User: The target is a four helix bundle protein from a Bacteroidota bacterium.

Target sequence: MNLNTETMRQDIELRLVDFAASGIKLAGIIKKDPLYKGLADQIIRSSTSSALNYGEAQNAQSKRDFIHKSSIVLKELRETHINLQILEKAENFCQLGLLVNLLKENNELLAIFTTSIKTAKKNLKKESGG

Starting minibinder: WEIDVLVYAFLLGGFQFDDPDEISNPSSQIEVFIEVLEDFENEGEPSSDQKKLVSFLKDIKSKGEKLSFKDLFKKLYNFIKKLRK

Model: Every structure and binding outcome here is a computed prediction, not a measurement.

User: The first design has leucine in place of binder Ala9, asparagine in place of Leu12 and tyrosine in place of Phe73. Ala9 contacts target Ile112, Thr115 and Ser116; Leu12, Met8; Phe73, Met1 and Leu3. Should I expect binding to change?

Model: Yes, predicted binding falls sharply, with no reliable docked arrangement. Leucine may crowd position 9, though no mutation is isolated.

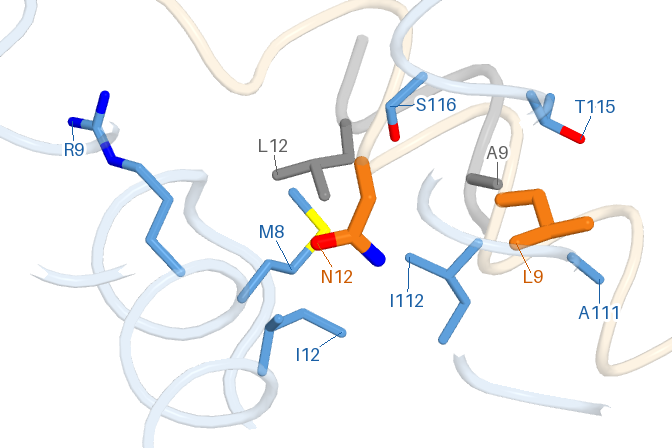
Leu9 and Asn12 near target Met8 and Ile112, with old side chains gray, new ones orange and target residues blue. In every panel, a dashed line is a polar contact in that particular model; the description keeps to bonds found in a majority of the models.

User: Characterise binding with isoleucine in place of Leu6, alanines in place of Leu11 and Leu12, and aspartate in place of Glu35. Leu6 touches target Thr115, the other leucines Met8, and Glu35 pairs with Lys122.

Model: Predicted binding improves, making this the working design. Ala11 meets target Thr5 and Met8, Ile6 and Ala12 only graze the target, and Asp35 touches Lys122 without the salt bridge. Smaller side chains may let helix 1 settle better.

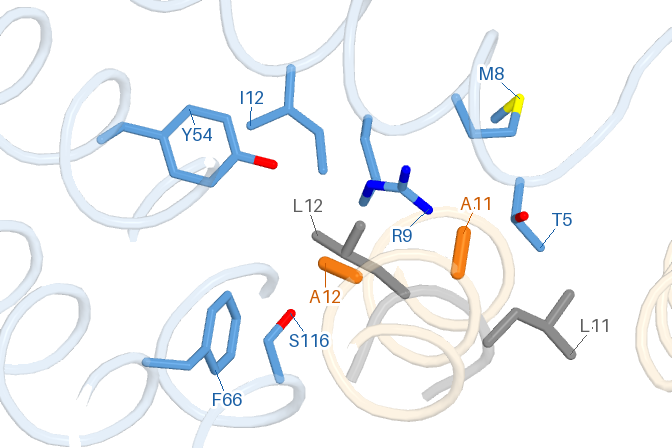
Ala11 and Ala12 near target Thr5, Met8 and Ile12.

User: What happens with leucines in place of Gln16 and Tyr77, glutamate in place of Ser28 and threonine in place of Val36? Gln16 touches target Phe66; Tyr77, Leu3; Ser28, faintly, Lys126; Val36, Lys118, Thr119 and Lys122.

Model: Binding likely drops steeply. The binder shifts: Leu16 gains contacts and Glu28 pairs with target Lys126, but Leu77 detaches and Thr36 hardly touches. Losing valine's nonpolar packing may contribute.

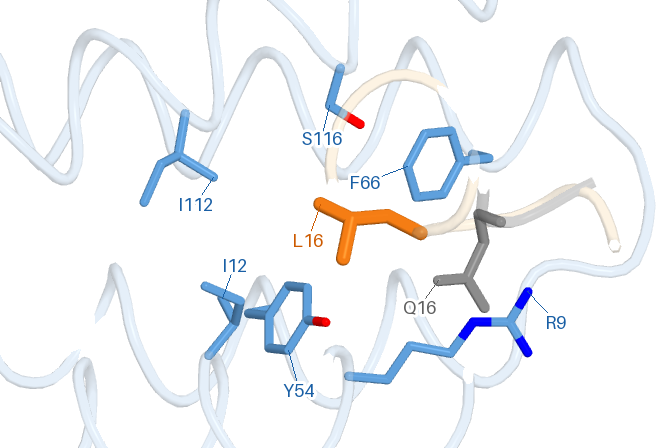
Leu16 near target Arg9 and Phe66, with the old binder overlaid on the new pose.

User: Suppose glycine sits in place of Ala9, which contacts target Thr115 and Ser116, and leucine in place of the loosely touching Ala12. Is this a poorer binder?

Model: No, a better one by prediction, and the new working design. Gly9 skims the target while Leu12 rests on target Ser116. Less bulk at 9 may make room for more at 12.

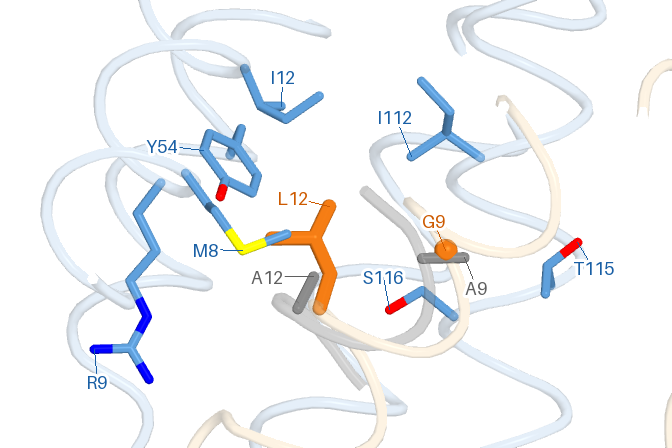
Gly9 and Leu12 near target Ile112, Thr115 and Ser116.

User: Does binding improve with valine in place of Phe10, glycine in place of Phe33, arginine in place of Lys74 and phenylalanine in place of Tyr77? Phe10 touches target Thr115; Phe33, Thr119; Lys74, faintly, Leu3; Tyr77, Met1 and Leu3.

Model: No, predicted binding declines greatly. Val10 keeps target Thr115 and Phe77 keeps Leu3, but Gly33 and Arg74 lose touch. Removing both rings and adding a helical glycine may loosen the fold.

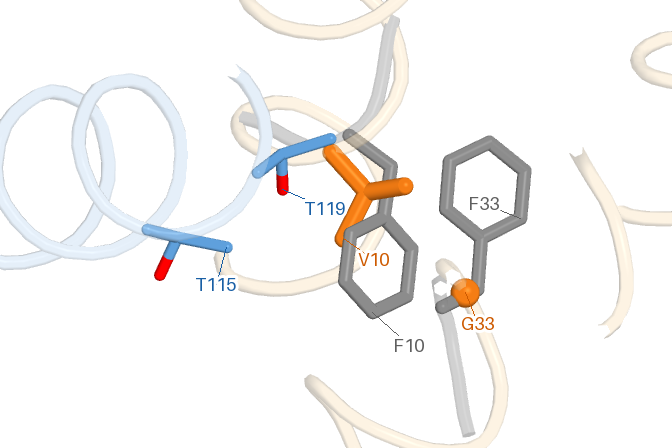
Val10 and Gly33 with target Thr115 and Thr119.

User: Should binding stay intact with tyrosines in place of Trp1 and Glu43, histidine in place of Gly9 and glutamate in place of Phe15? Trp1 contacts target Asn107, Leu110, Ala111 and Thr114; Glu43 pairs with Lys118; Gly9 skims Ser116; Phe15 touches Thr5 and Met8.

Model: No, it is predicted to worsen greatly, leaving no dependable placement. Bulk at 9 is again a suspect, as is charge beside target Met8.

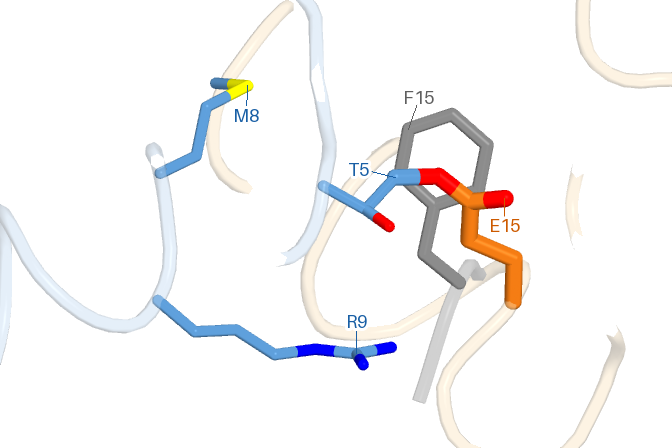
Glu15 near target Thr5, Met8 and Arg9.

User: Characterise tyrosine in place of Phe10, serine in place of Pro20, methionine in place of Phe33 and alanine in place of Lys70. The phenylalanines touch target Thr115 and Thr119; Pro20 brushes Thr5, and Lys70 Leu3.

Model: Predicted binding is badly impaired. Tyr10 moves to target Thr119, Ser20 and Met33 lose contact, and Ala70 stays marginal. Position 10 may be sensitive to shape.

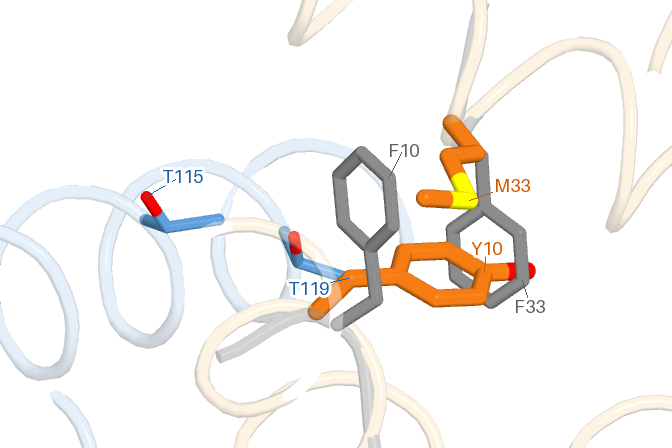
Tyr10 and Met33 with target Thr115 and Thr119.

User: What happens with tyrosine in place of Phe17, leucine in place of Pro20 and glutamine in place of Phe33? Phe17 covers target Ala60 through Lys63 and Phe66; Pro20 brushes Thr5; Phe33 touches Thr119.

Model: Binding likely stays put. Tyr17 loosens and Gln33 detaches, while Leu20 reaches target Asn4 and Thr5, perhaps compensating. Phe33 thus seems dispensable here, casting more suspicion on the earlier Phe10 mutations.

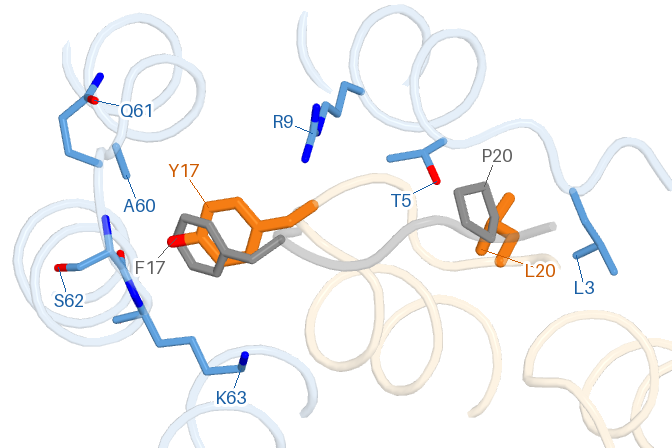
Tyr17 and Leu20 near target Thr5, Ala60 and Lys63.

User: Suppose tryptophans sit in place of Leu12 and Ser28, and histidine in place of Gly13. Leu12 and Gly13 contact target Ser116; Ser28's backbone bonds to Lys126. Would binding be poorer?

Model: No, about as good in the prediction. Trp12 fills a hydrophobic pocket including target Ile12, Tyr54, Phe66 and Phe113, His13 reaches Ala120, and Trp28 bonds to Asn123. Hydrogen bonds lost elsewhere may offset this.

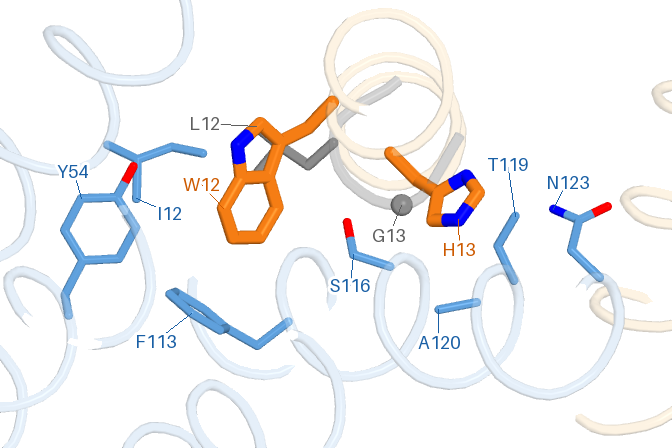
Trp12 and His13 near target Tyr54, Phe113 and Ser116.

User: Is binding improved by phenylalanine in place of Trp1, arginines in place of Leu12 and Phe40, and tyrosine in place of Phe73? Trp1 spans target Asn107 to Thr114; Leu12 touches Ser116; Phe40, Thr114, Thr115 and Lys118; Phe73, Leu3.

Model: No, predicted binding is far worse. Phe1 and Arg40 disengage, Arg12 touches target Ile12, and Tyr73 keeps Leu3. Positive charge probably suits neither the hydrophobic pocket nor the surroundings of target Lys118.

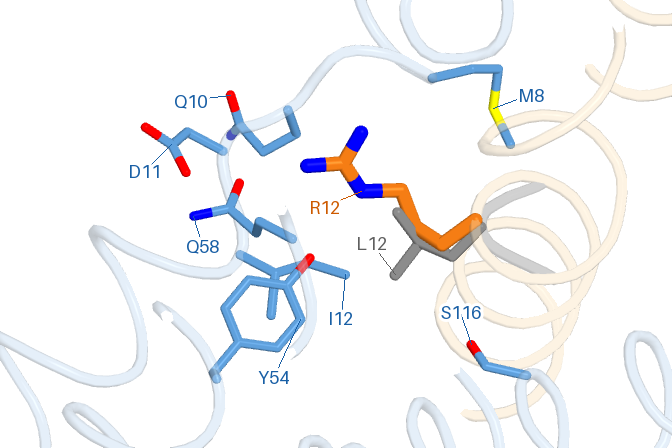
Arg12 near target Met8, Ile12 and Tyr54.

User: Should I expect change from arginine in place of Ile6, tyrosines in place of Phe17 and Lys74, and methionine in place of Pro20? Phe17 covers the target's Ala60 loop; Ile6 grazes Thr115, Lys74 Leu3, and Pro20 Thr5.

Model: Yes, predicted binding worsens. Arg6 hydrogen-bonds to target Ala111, Thr114 and Thr115, but binder Trp1 loses contacts there, suggesting competition. Tyr17 holds only target Ser62 and Lys63; Met20 and Tyr74 remain peripheral.

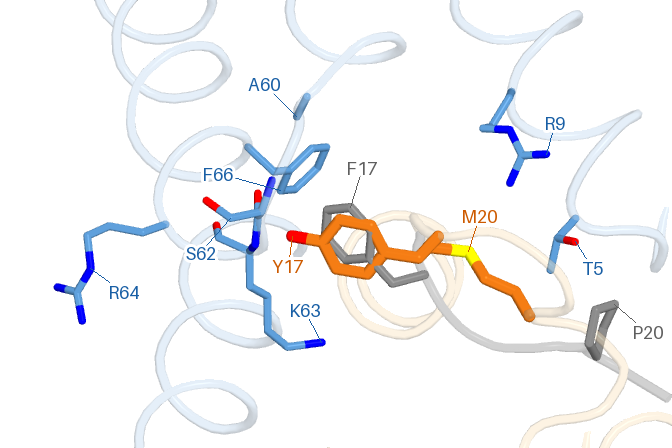
Tyr17 and Met20 near target Thr5, Ser62 and Lys63.

User: Characterise threonine in place of Trp1, which lies along target Asn107 to Thr114, and lysine in place of Tyr77, which touches Met1 and Leu3.

Model: Predicted binding is impaired. Thr1 loses contact and Lys77 just brushes target Met1. Both edges shed nonpolar packing, and either could be responsible.

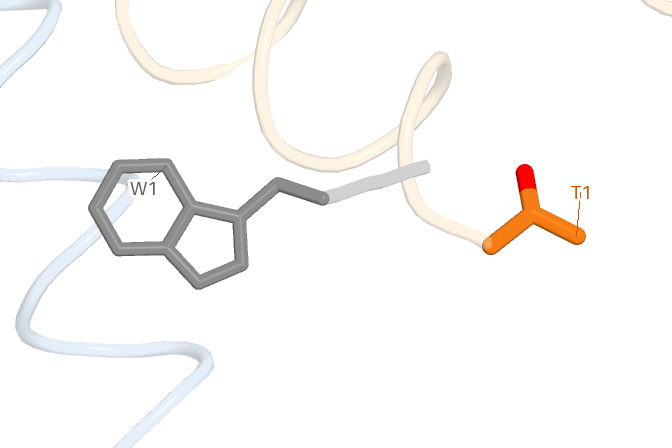
Thr1, with the old binder overlaid on the new pose and no target residue close enough to draw.

User: What happens with isoleucine in place of Val5, phenylalanine in place of Tyr8, alanine in place of Gly13 and tryptophan in place of Phe17? Val5 touches target Glu108, Ala111 and Ile112; Tyr8 touches Ile12 and Ile112 and bonds to Met8 and Asp11; Gly13 bonds to Ser116; Phe17 covers the Ala60 loop.

Model: Binding likely holds steady. These conservative mutations preserve most packing, and Ala13 adds target Thr119. Phe8 gives up tyrosine's hydrogen bonds, which therefore seem optional.

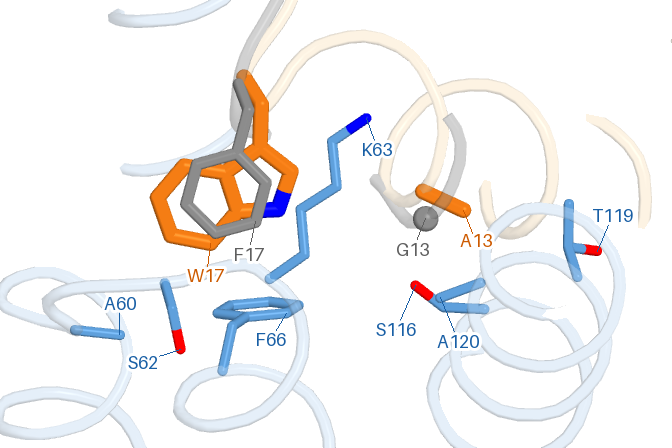
Ala13 and Trp17 near target Ser116, Lys63 and Phe66.

User: Suppose isoleucine sits in place of Tyr8, phenylalanine in place of Gln16 and glutamate in place of Tyr77. Tyr8 contacts target Met8, Asp11, Ile12 and Ile112; Gln16, Arg9 and Phe66; Tyr77, Met1 and Leu3. Would binding suffer?

Model: No, it is predicted to improve, and this becomes the working design. Ile8 nestles among target Met1, Met8, Ile12 and Ile112. Phe16 keeps the backbone bond to Arg9 and lies against Arg9, Gln58 and Phe66, while Glu77 retains tyrosine's partners. Better nonpolar fit may explain the gain.

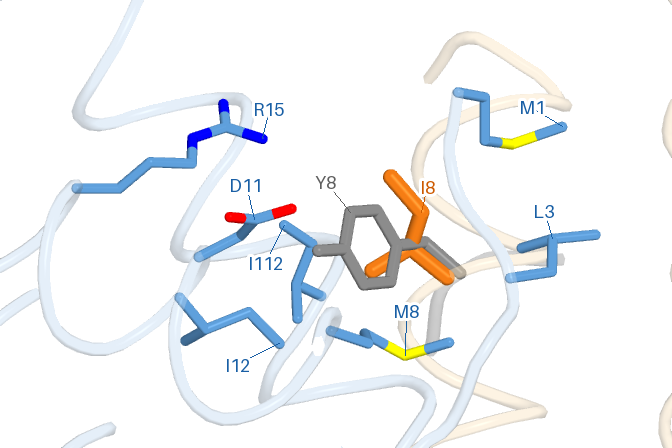
Ile8 among target Met1, Met8, Ile12 and Ile112.

User: Does binding improve with glutamine in place of Asp35, lysine in place of Val36 and alanine in place of Leu76? Asp35 now pairs with target Lys122; Val36 touches Lys118, Thr119 and Lys122; Leu76 grazes Leu3.

Model: No, predicted binding declines steeply, with no trustworthy docking. Removing an acid and adding a lysine opposite target lysines probably causes repulsion; Ala76 may also weaken the core.

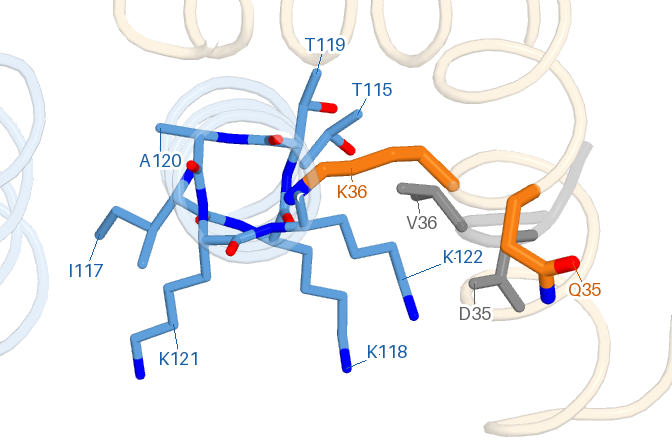
Gln35 and Lys36 near target Lys118 and Lys122, overlaid on the earlier design's pose.

User: Should I expect change from methionine in place of Trp1, aspartate in place of Val5 and leucine in place of Ile80? Trp1 spans target Asn107 to Thr114; Val5 touches Glu108 and Ala111; Ile80, Met1.

Model: Yes, for the better, by prediction, so these mutations are kept. Binder Met1 touches only target Ala111, Asp5 adds Ile112 but sits near like-charged Glu108, and Leu80 keeps its contact. These contacts do not explain the gain.

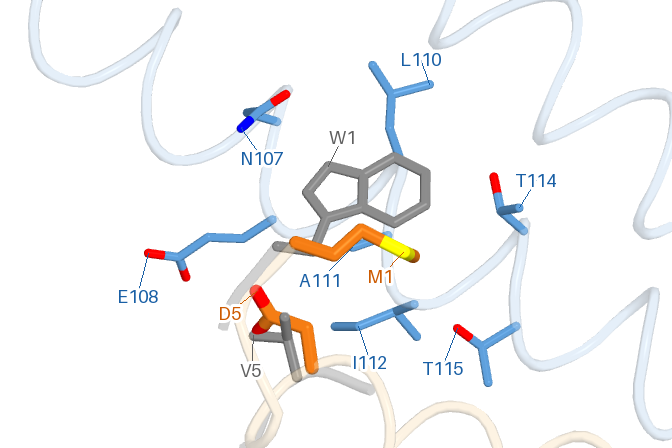
Binder Met1 and Asp5 near target Glu108, Ala111 and Ile112.

User: Which design comes out best?

Model: That last one, with a confidently modelled interface and far better predicted binding than the start: MEIDDIVIGFALGGFFFDDPDEISNPSSQIEVFIDVLEDFENEGEPSSDQKKLVSFLKDIKSKGEKLSFKDLFKKLENFLKKLRK

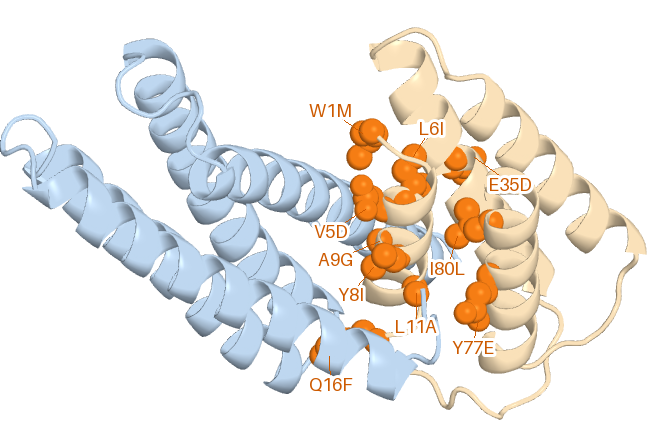
The final complex, target pale blue and binder pale orange, with side chains that differ from the start as orange spheres.

User: What does this target want from a binder?

Model: Most mutations come in groups, so individual preferences are inferences. The predictions favor a closely fitted, mostly nonpolar helix 1: isoleucine at binder position 8 against target Met8, Ile12 and Ile112, small residues at 9 and 11, phenylalanine at 10 by Thr115, and leucine at 12 toward Tyr54 and Phe113. In the following loop they favor phenylalanines at 15 through 17, along target Arg9, Phe66 and the Ala60 loop.

On helix 2, they favor nonpolar Val32, Val36 and Phe40, surrounded by acids at 31, 35, 39 and 43 facing target Lys118, Lys122 and Lys126. They suggest avoiding bulk at 9, asparagine or arginine at 12, and positive charge opposite those lysines.